# Antibody variants against a polar surface of P39998

The binder covers a serine-rich helix on the target, UniProt P39998, together with the loop leading into it, a neighbouring loop and one face of a second helix. This surface is largely polar, with a small hydrophobic patch beside the serines.

Target sequence, possibly a single domain: VQLLEMESITSEFFSINSAGLLENFAVNASFFLKQKLGGRARLRLQNSNPEPLVVILASDSNRSGAKALALGRHLCQTGHIRVITLFTCSQNELQDSMVKKQTDIYKKCGGKIVNSVSSLESAMETLNSPVEIVIDAMQGYDCTLSDLAGTSEVIESRIKSMISWCNKQRGSTKVWSLDIPNGFDAGSGMPDIFFSDRIEATGIICSGWPLIAINNLIANLPSLEDAVLIDIGIPQGAYS

Starting antibody Fv, heavy and light chains: VH: EVQLVESGAEVKKPGSSVKVSCKASGGTFSSHAISWVRQAPGQGLEWMGGIIPIFGTANYAQKFQGRVTITADESTSTAYMELSSLRSEDTAVYYCARESDYIDYGWFDPWGQGTTVTVSS VL: QSALTQPASVSGSLGQSVTISCTGSSSDVGGYNYVSWYQQHPGKAPNLMILDVSKRSGVSNRFSGSKSGNTASLTISGLQAEDEADYYCSSYTSSSTYVFGGGTKLTVL

Backbone model:
Amino acid sequence: VQLLEMESITSEFFSINSAGLLENFAVNASFFLKQKLGGRARLRLQNSNPEPLVVILASDSNRSGAKALALGRHLCQTGHIRVITLFTCSQNELQDSMVKKQTDIYKKCGGKIVNSVSSLESAMETLNSPVEIVIDAMQGYDCTLSDLAGTSEVIESRIKSMISWCNKQRGSTKVWSLDIPNGFDAGSGMPDIFFSDRIEATGIICSGWPLIAINNLIANLPSLEDAVLIDIGIPQGAYS
Amino acid sequence: EVQLVESGAEVKKPGSSVKVSCKASGGTFSSHAISWVRQAPGQGLEWMGGIIPIFGTANYAQKFQGRVTITADESTSTAYMELSSLRSEDTAVYYCARESDYIDYGWFDPWGQGTTVTVSS
Amino acid sequence: QSALTQPASVSGSLGQSVTISCTGSSSDVGGYNYVSWYQQHPGKAPNLMILDVSKRSGVSNRFSGSKSGNTASLTISGLQAEDEADYYCSSYTSSSTYVFGGGTKLTVL
């Protein structure tokens, strides 16, 4: 809620539109994640090691989905990173105009989208690319996972399958949640009492403002190892 | 609404190959699995294999490994199944079927109308 | 040869109920794994019946699915003449593959 107000003030008062803040996030977050994947020492043409696979779990939300797809686009454009996205809904049901725009650009830049966990698993079996990072963008500041799941039993089943898949990953796979790990309340940082499934995030990427509920997340998310604040260029004058 | 339209019936000689097409319309093609299922006269349904078009690599049932090739062309929204070294027991109706938008794990909706392949000398 | 076993035929009178079974391993049917059912009339492609053991919303009152142990069941109540068809169960296997039952011919008397 407060972050939404800061972004609105930044757009209206300082003439920095929301698309610019989105792009700043995507650039800076992609640079951070490229370092986690080994940087230029690994991500180069003459490396015989397998290219890393980054999986994006996204919802139809301007804050979550649009940021995730823009980030995925920048990772694809780096080269030597495979990116696959799975949405909580069908691509034909995307409603958010910025999510649709970023998805179109993501696909044009080599980003891949699958429709189901079973298709994701099939792709993993045929690719020579280990899943090293999962980006959790299923929830945002504006809705809960229980709200998304409540739209239909099909969507609920799909979300549970995605969470189950993510939590089964082993080895060096790191799970980075954008802003709020799914299954947690954005304001309090406590588990969502109306939805029991949640992602076991190992890291949190905060966009532009520290997560105010971090102490509760640390207490209730034992898998959490790290949190990073990505500067998106909100002027200090927007704070009061 | 997604629709799948298959190519027409074929009569083939033993030892030859057949390639059946499946053109999709009315929905997303590249991200959804397309499977091939055959049905010999008076027999049940038999899954042959499937492909996720955006990756271009197919999975096959063990029985058909080595004889079947499944491909997809994203520019035309068309999947193909080619069965080689045909025998009389390959006489069947060949269906393509698409992964459902809303159901995970093993739901096929819609199906093509089927392509009858007759293998006779 | 099929990993999923169905009876070859079942029959019932108009207005009665009939149950079609689908038995497999615990990895194919047990533990409420996803099992789908398809209806096929002569000369036509199979048609997905919206039946899911873990998902009952939106299922027609006449068609229902259930599962007990390693057996999934399709029950058709209030039998009508147009229900006469072949019925297939299907399951997703652990190697990104699918399997169908042998099929059950339903005769409406």

Numbering runs sequentially along each chain rather than by an antibody scheme. All structures and binding changes here are computed from predicted interfaces, not measured.

At the start, heavy Phe55 covers the patch formed by target Ile84, Val114, Ala123 and Leu127. Heavy CDR-H1 meets the target loops, while heavy CDR-H3 and light CDR-L3 meet the serine-rich helix. Each step mutates the reference, meaning the best design so far, and is compared with it.

## 1. Heavy D104Y

Heavy D104Y, in CDR-H3, is predicted to diminish binding. The aspartate only grazes target Ser116, Val117, Ser118 and Ser161, and with tyrosine the binder has no reliable placement. A large ring may fit poorly between the helices, and the aspartate stays.

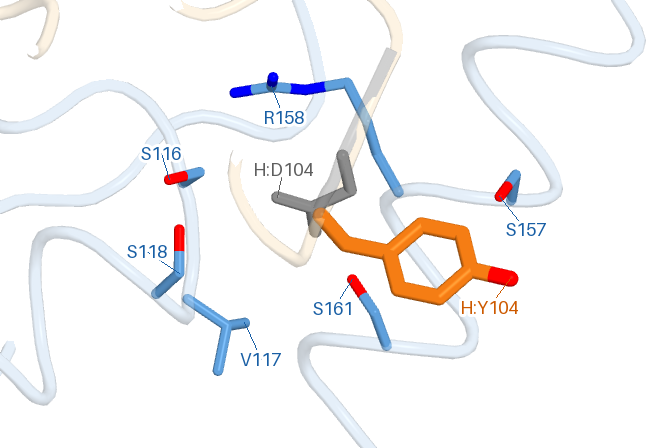
Heavy D104Y, with the old side chain in gray, the new in orange, and target residues including Ser116, Val117, Ser118 and Ser161 in blue. Dashes in these pictures mark polar contacts in a single prediction; the discussion ignores those that don't recur across predictions.

## 2. Light L51Y

With the framework mutation light L51Y, predicted binding is improved. The leucine makes no consistent target contact, whereas the longer tyrosine just reaches target Val154. Light Tyr34 meanwhile loses its hydrogen bond to target Ser157, so the contacts do not readily explain the gain. This variant becomes the reference.

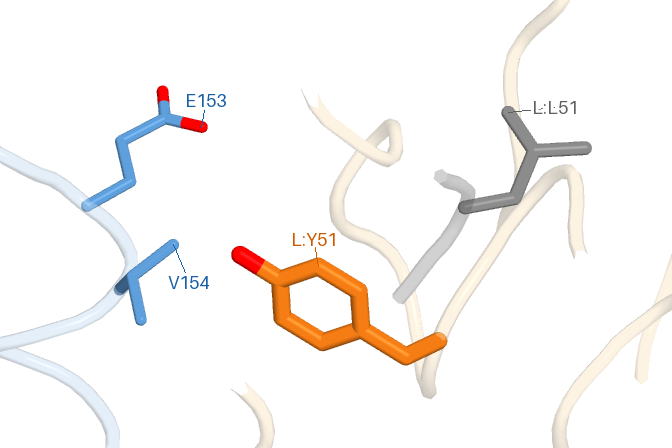
Light L51Y beside target Glu153 and Val154, with the old binder overlaid on the new pose.

## 3. Heavy H32F

Heavy H32F, in CDR-H1, scores far below the reference and is dropped. The histidine both rests against target Asn115 and hydrogen-bonds to it, while the phenylalanine variant's pose is uncertain. Phenylalanine offers a ring without polar atoms, which suggests that packing alone is insufficient here.

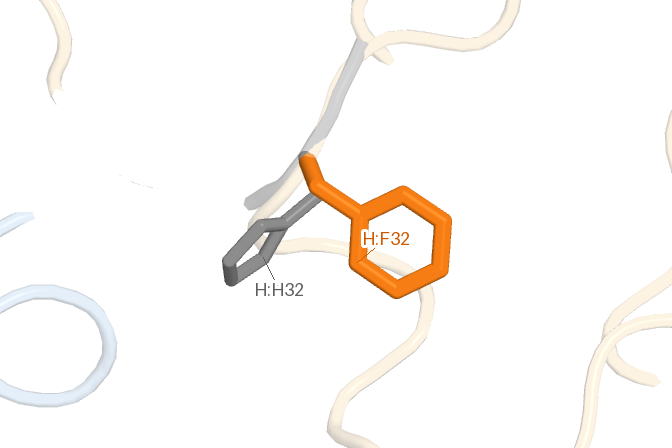
Heavy H32F, with the old binder overlaid on the new pose and no target residue near enough to draw.

## 4. Heavy H32W

The heavy H32W variant is expected to be a much weaker binder. No dependable pose replaces the histidine's hold on target Asn115. Tryptophan can donate a hydrogen bond, but its larger ring may misplace the donor or crowd the loop. The reference is unchanged.

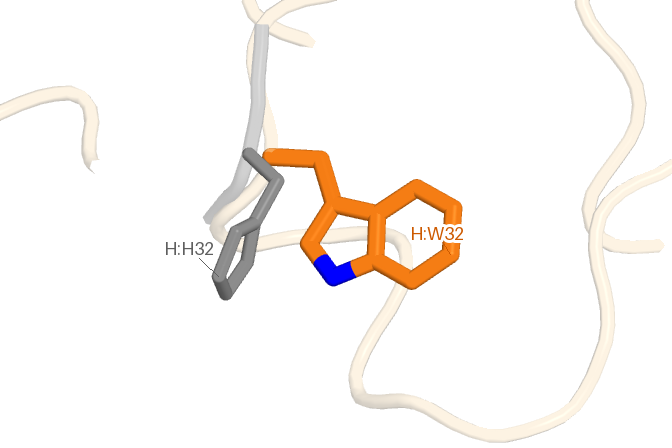
Heavy H32W, with the old binder superposed on the new pose and no target residue within drawing range.

## 5. Heavy I52M

Heavy I52M, in CDR-H2, is predicted to be severely damaging and is not kept. The isoleucine sits against target Ser119, and the methionine variant cannot be placed with confidence. Both residues are hydrophobic, so the compact, branched shape of isoleucine may be what matters.

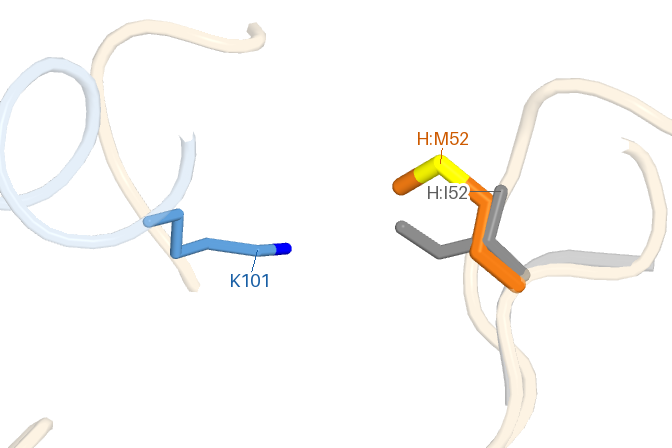
Heavy I52M with target Lys101, the old binder overlaid on the new pose.

## 6. Heavy Y105N

Predicted binding is sharply reduced by heavy Y105N, in CDR-H3. The tyrosine lies against target Val117 and Ser118, with a backbone hydrogen bond to the latter. The variant has no trustworthy pose, perhaps because small, polar asparagine offers too little packing surface. Tyrosine is retained.

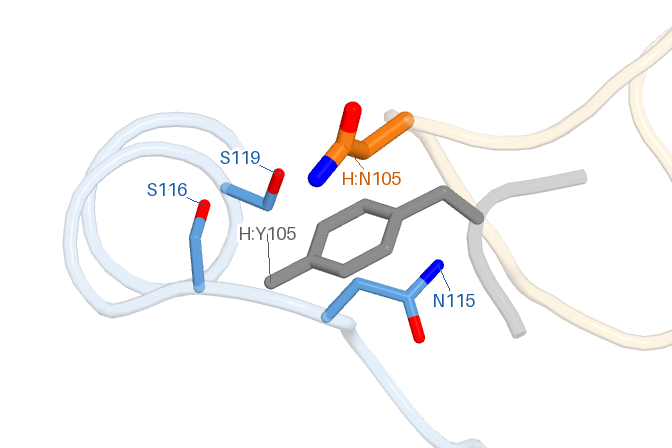
Heavy Y105N with target Asn115, Ser116 and Ser119, the old binder superposed on the new pose.

## 7. Heavy H32Y

Heavy H32Y is predicted to boost binding and joins the reference. Tyrosine preserves the histidine's packing and hydrogen bond with target Asn115 and adds a hydrogen bond to target Asn92, although heavy Ser31 loses a backbone bond to target Asn115. The contrast with phenylalanine points to the hydroxyl, which probably lets this ring engage both target loops.

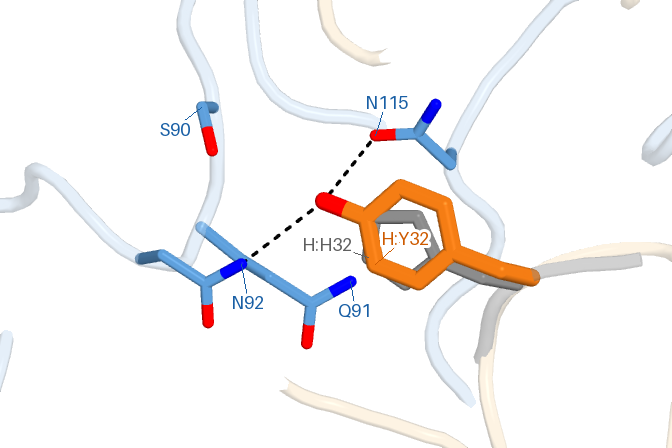
Heavy H32Y among target Ser90, Gln91, Asn92 and Asn115.

## 8. Heavy S31T

Heavy S31T, in CDR-H1, is predicted to diminish binding greatly, so serine stays. The serine hydrogen-bonds to target Gln91, whereas the threonine variant's placement is unreliable. Threonine keeps a hydroxyl, but its extra methyl may crowd the site or turn that hydroxyl away.

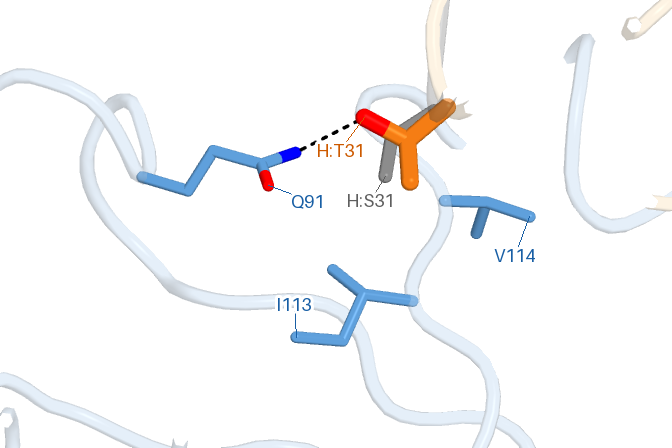
Heavy S31T with target Gln91, Ile113 and Val114.

## 9. Heavy I52M

Made on the reference that now carries heavy Tyr32, heavy I52M again scores far below it and is dropped. Isoleucine's contact with target Ser119 once more gives way to an uncertain pose. The apparent shape preference thus holds with either histidine or tyrosine at heavy position 32.

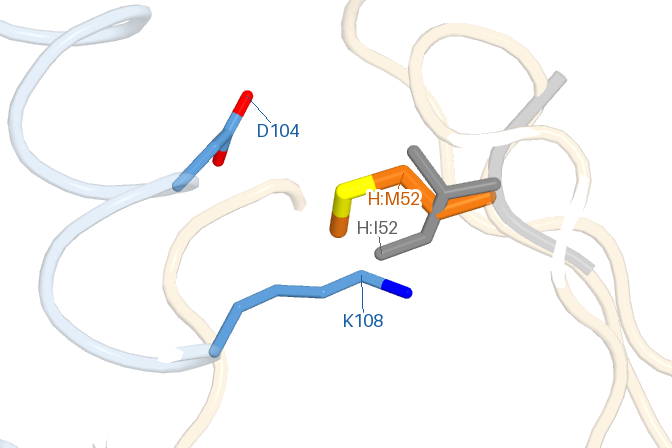
Heavy I52M with target Asp104 and Lys108, the old binder overlaid on the new pose.

## 10. Light Y92S

Light Y92S, in CDR-L3, is expected to give a far weaker binder. The tyrosine presses against target Ser118 and hydrogen-bonds to target Glu121, while serine, presumably too short, makes no lasting contact. Heavy Asp104 also loses a hydrogen bond to target Ser157. New contacts from heavy Thr28 and Ser31 to the target loops evidently do not compensate, and tyrosine is kept.

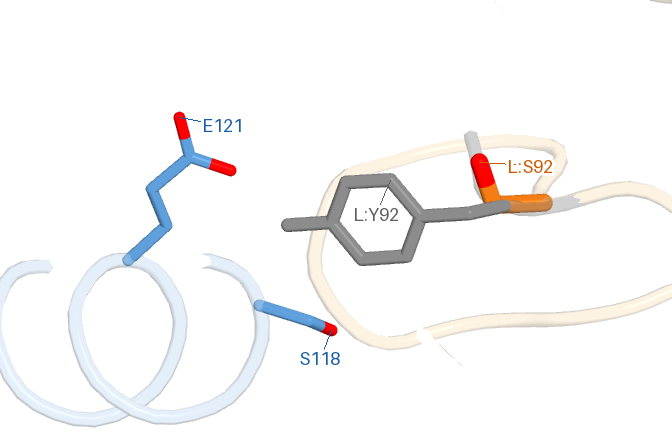
Light Y92S with target Ser118 and Glu121.

## 11. Heavy Y32D

With heavy Y32D, predicted binding is greatly reduced. Tyrosine bridges target Asn92 and Asn115, but the aspartate variant finds no convincing pose. Taken together, the variants here suggest a need for both a ring and a well-placed polar group. The reference keeps its tyrosine.

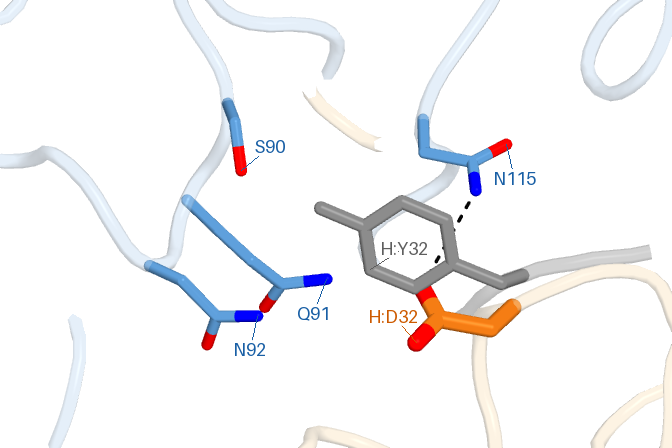
Heavy Y32D with target Ser90, Gln91, Asn92 and Asn115.

## 12. Heavy I103G

Heavy I103G, in CDR-H3, is predicted to be highly advantageous and is carried forward. The isoleucine merely brushes target Ser116, whereas glycine makes a backbone hydrogen bond to target Arg158. Removing the side chain may free the loop to settle against the second helix. The gain comes despite heavy Asn59 and light Ser96 losing their contacts with target Ser122.

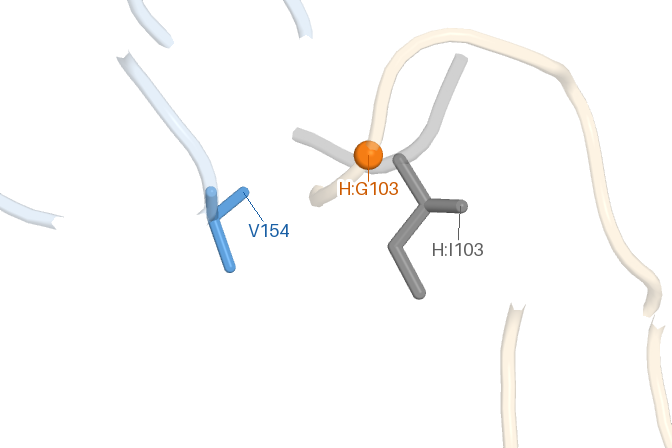
Heavy I103G near target Val154.

## 13. Heavy E99Y

Heavy E99Y, in CDR-H3, is predicted to be very damaging and is set aside. The glutamate hydrogen-bonds to target Ser116 and Ser119, and with tyrosine the complex is poorly defined. A carboxylate can accept bonds from neighbouring serines at once, an arrangement that a bulky phenol probably cannot reproduce.

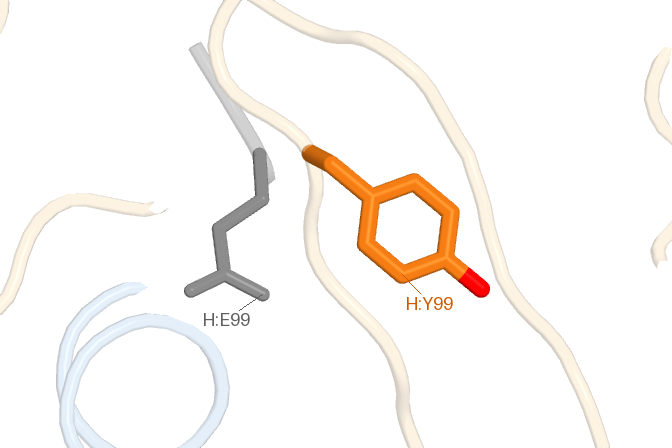
Heavy E99Y, with the old binder overlaid on the new pose and no target residue close enough to show.

## 14. Heavy Y105L

Heavy Y105L leaves predicted binding essentially unchanged. Leucine covers target Val117 and Ser118 as tyrosine does, and the contrast with asparagine suggests that nonpolar bulk matters more than aromaticity. Elsewhere, heavy Tyr32, Asn59 and Asp101 gain contacts with target Gln91, Ser122 and Asn115 respectively, without clear benefit. The reference retains tyrosine.

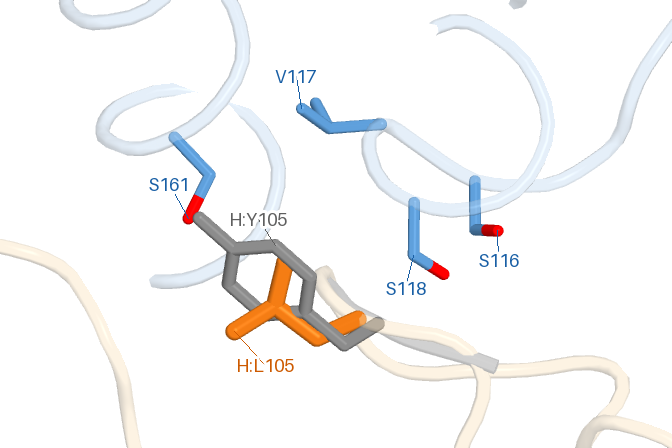
Heavy Y105L with target Ser116, Val117, Ser118 and Ser161.

## The resulting design

The best design of the series combines light L51Y with heavy H32Y/I103G and is expected to be a much stronger binder than the start.

Its sequence: VH: EVQLVESGAEVKKPGSSVKVSCKASGGTFSSYAISWVRQAPGQGLEWMGGIIPIFGTANYAQKFQGRVTITADESTSTAYMELSSLRSEDTAVYYCARESDYGDYGWFDPWGQGTTVTVSS VL: QSALTQPASVSGSLGQSVTISCTGSSSDVGGYNYVSWYQQHPGKAPNLMIYDVSKRSGVSNRFSGSKSGNTASLTISGLQAEDEADYYCSSYTSSSTYVFGGGTKLTVL

Its interface is confidently predicted. Heavy Tyr32 hydrogen-bonds to target Asn92 and rests against target Asn115, which now hydrogen-bonds with heavy Ser31. Heavy Asp104, initially a marginal contact, hydrogen-bonds to target Ser157 and Ser161 and pairs backbone to backbone with target Val117.

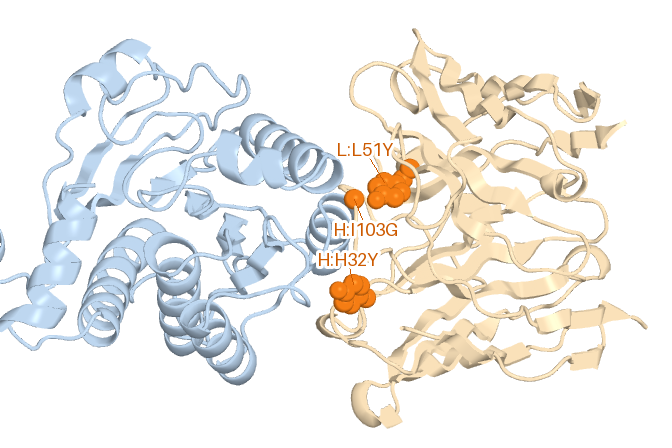
The whole final complex, with the target pale blue, the binder pale orange and side chains that differ from the start as orange spheres.

## What this target wants from a binder

At the target loops, the predictions favor a small serine at heavy 31 and a hydrogen-bonding ring, preferably tyrosine, at heavy 32. Along the serine-rich helix, they favor branched isoleucine at heavy 52, glutamate at heavy 99, tyrosine or leucine for packing at heavy 105, and a tyrosine at light 92 that reaches target Glu121. Toward the second helix, they favor glycine at heavy 103, aspartate at heavy 104 and tyrosine at light 51. Heavy Phe55 covers the hydrophobic patch in both the starting and final designs, though no mutation tests it.

The predictions argue against adding bulk at heavy 31, 99 or 104, placing flexible methionine at heavy 52, using phenylalanine, tryptophan or aspartate at heavy 32, and shrinking heavy 105 or light 92 to a small polar residue.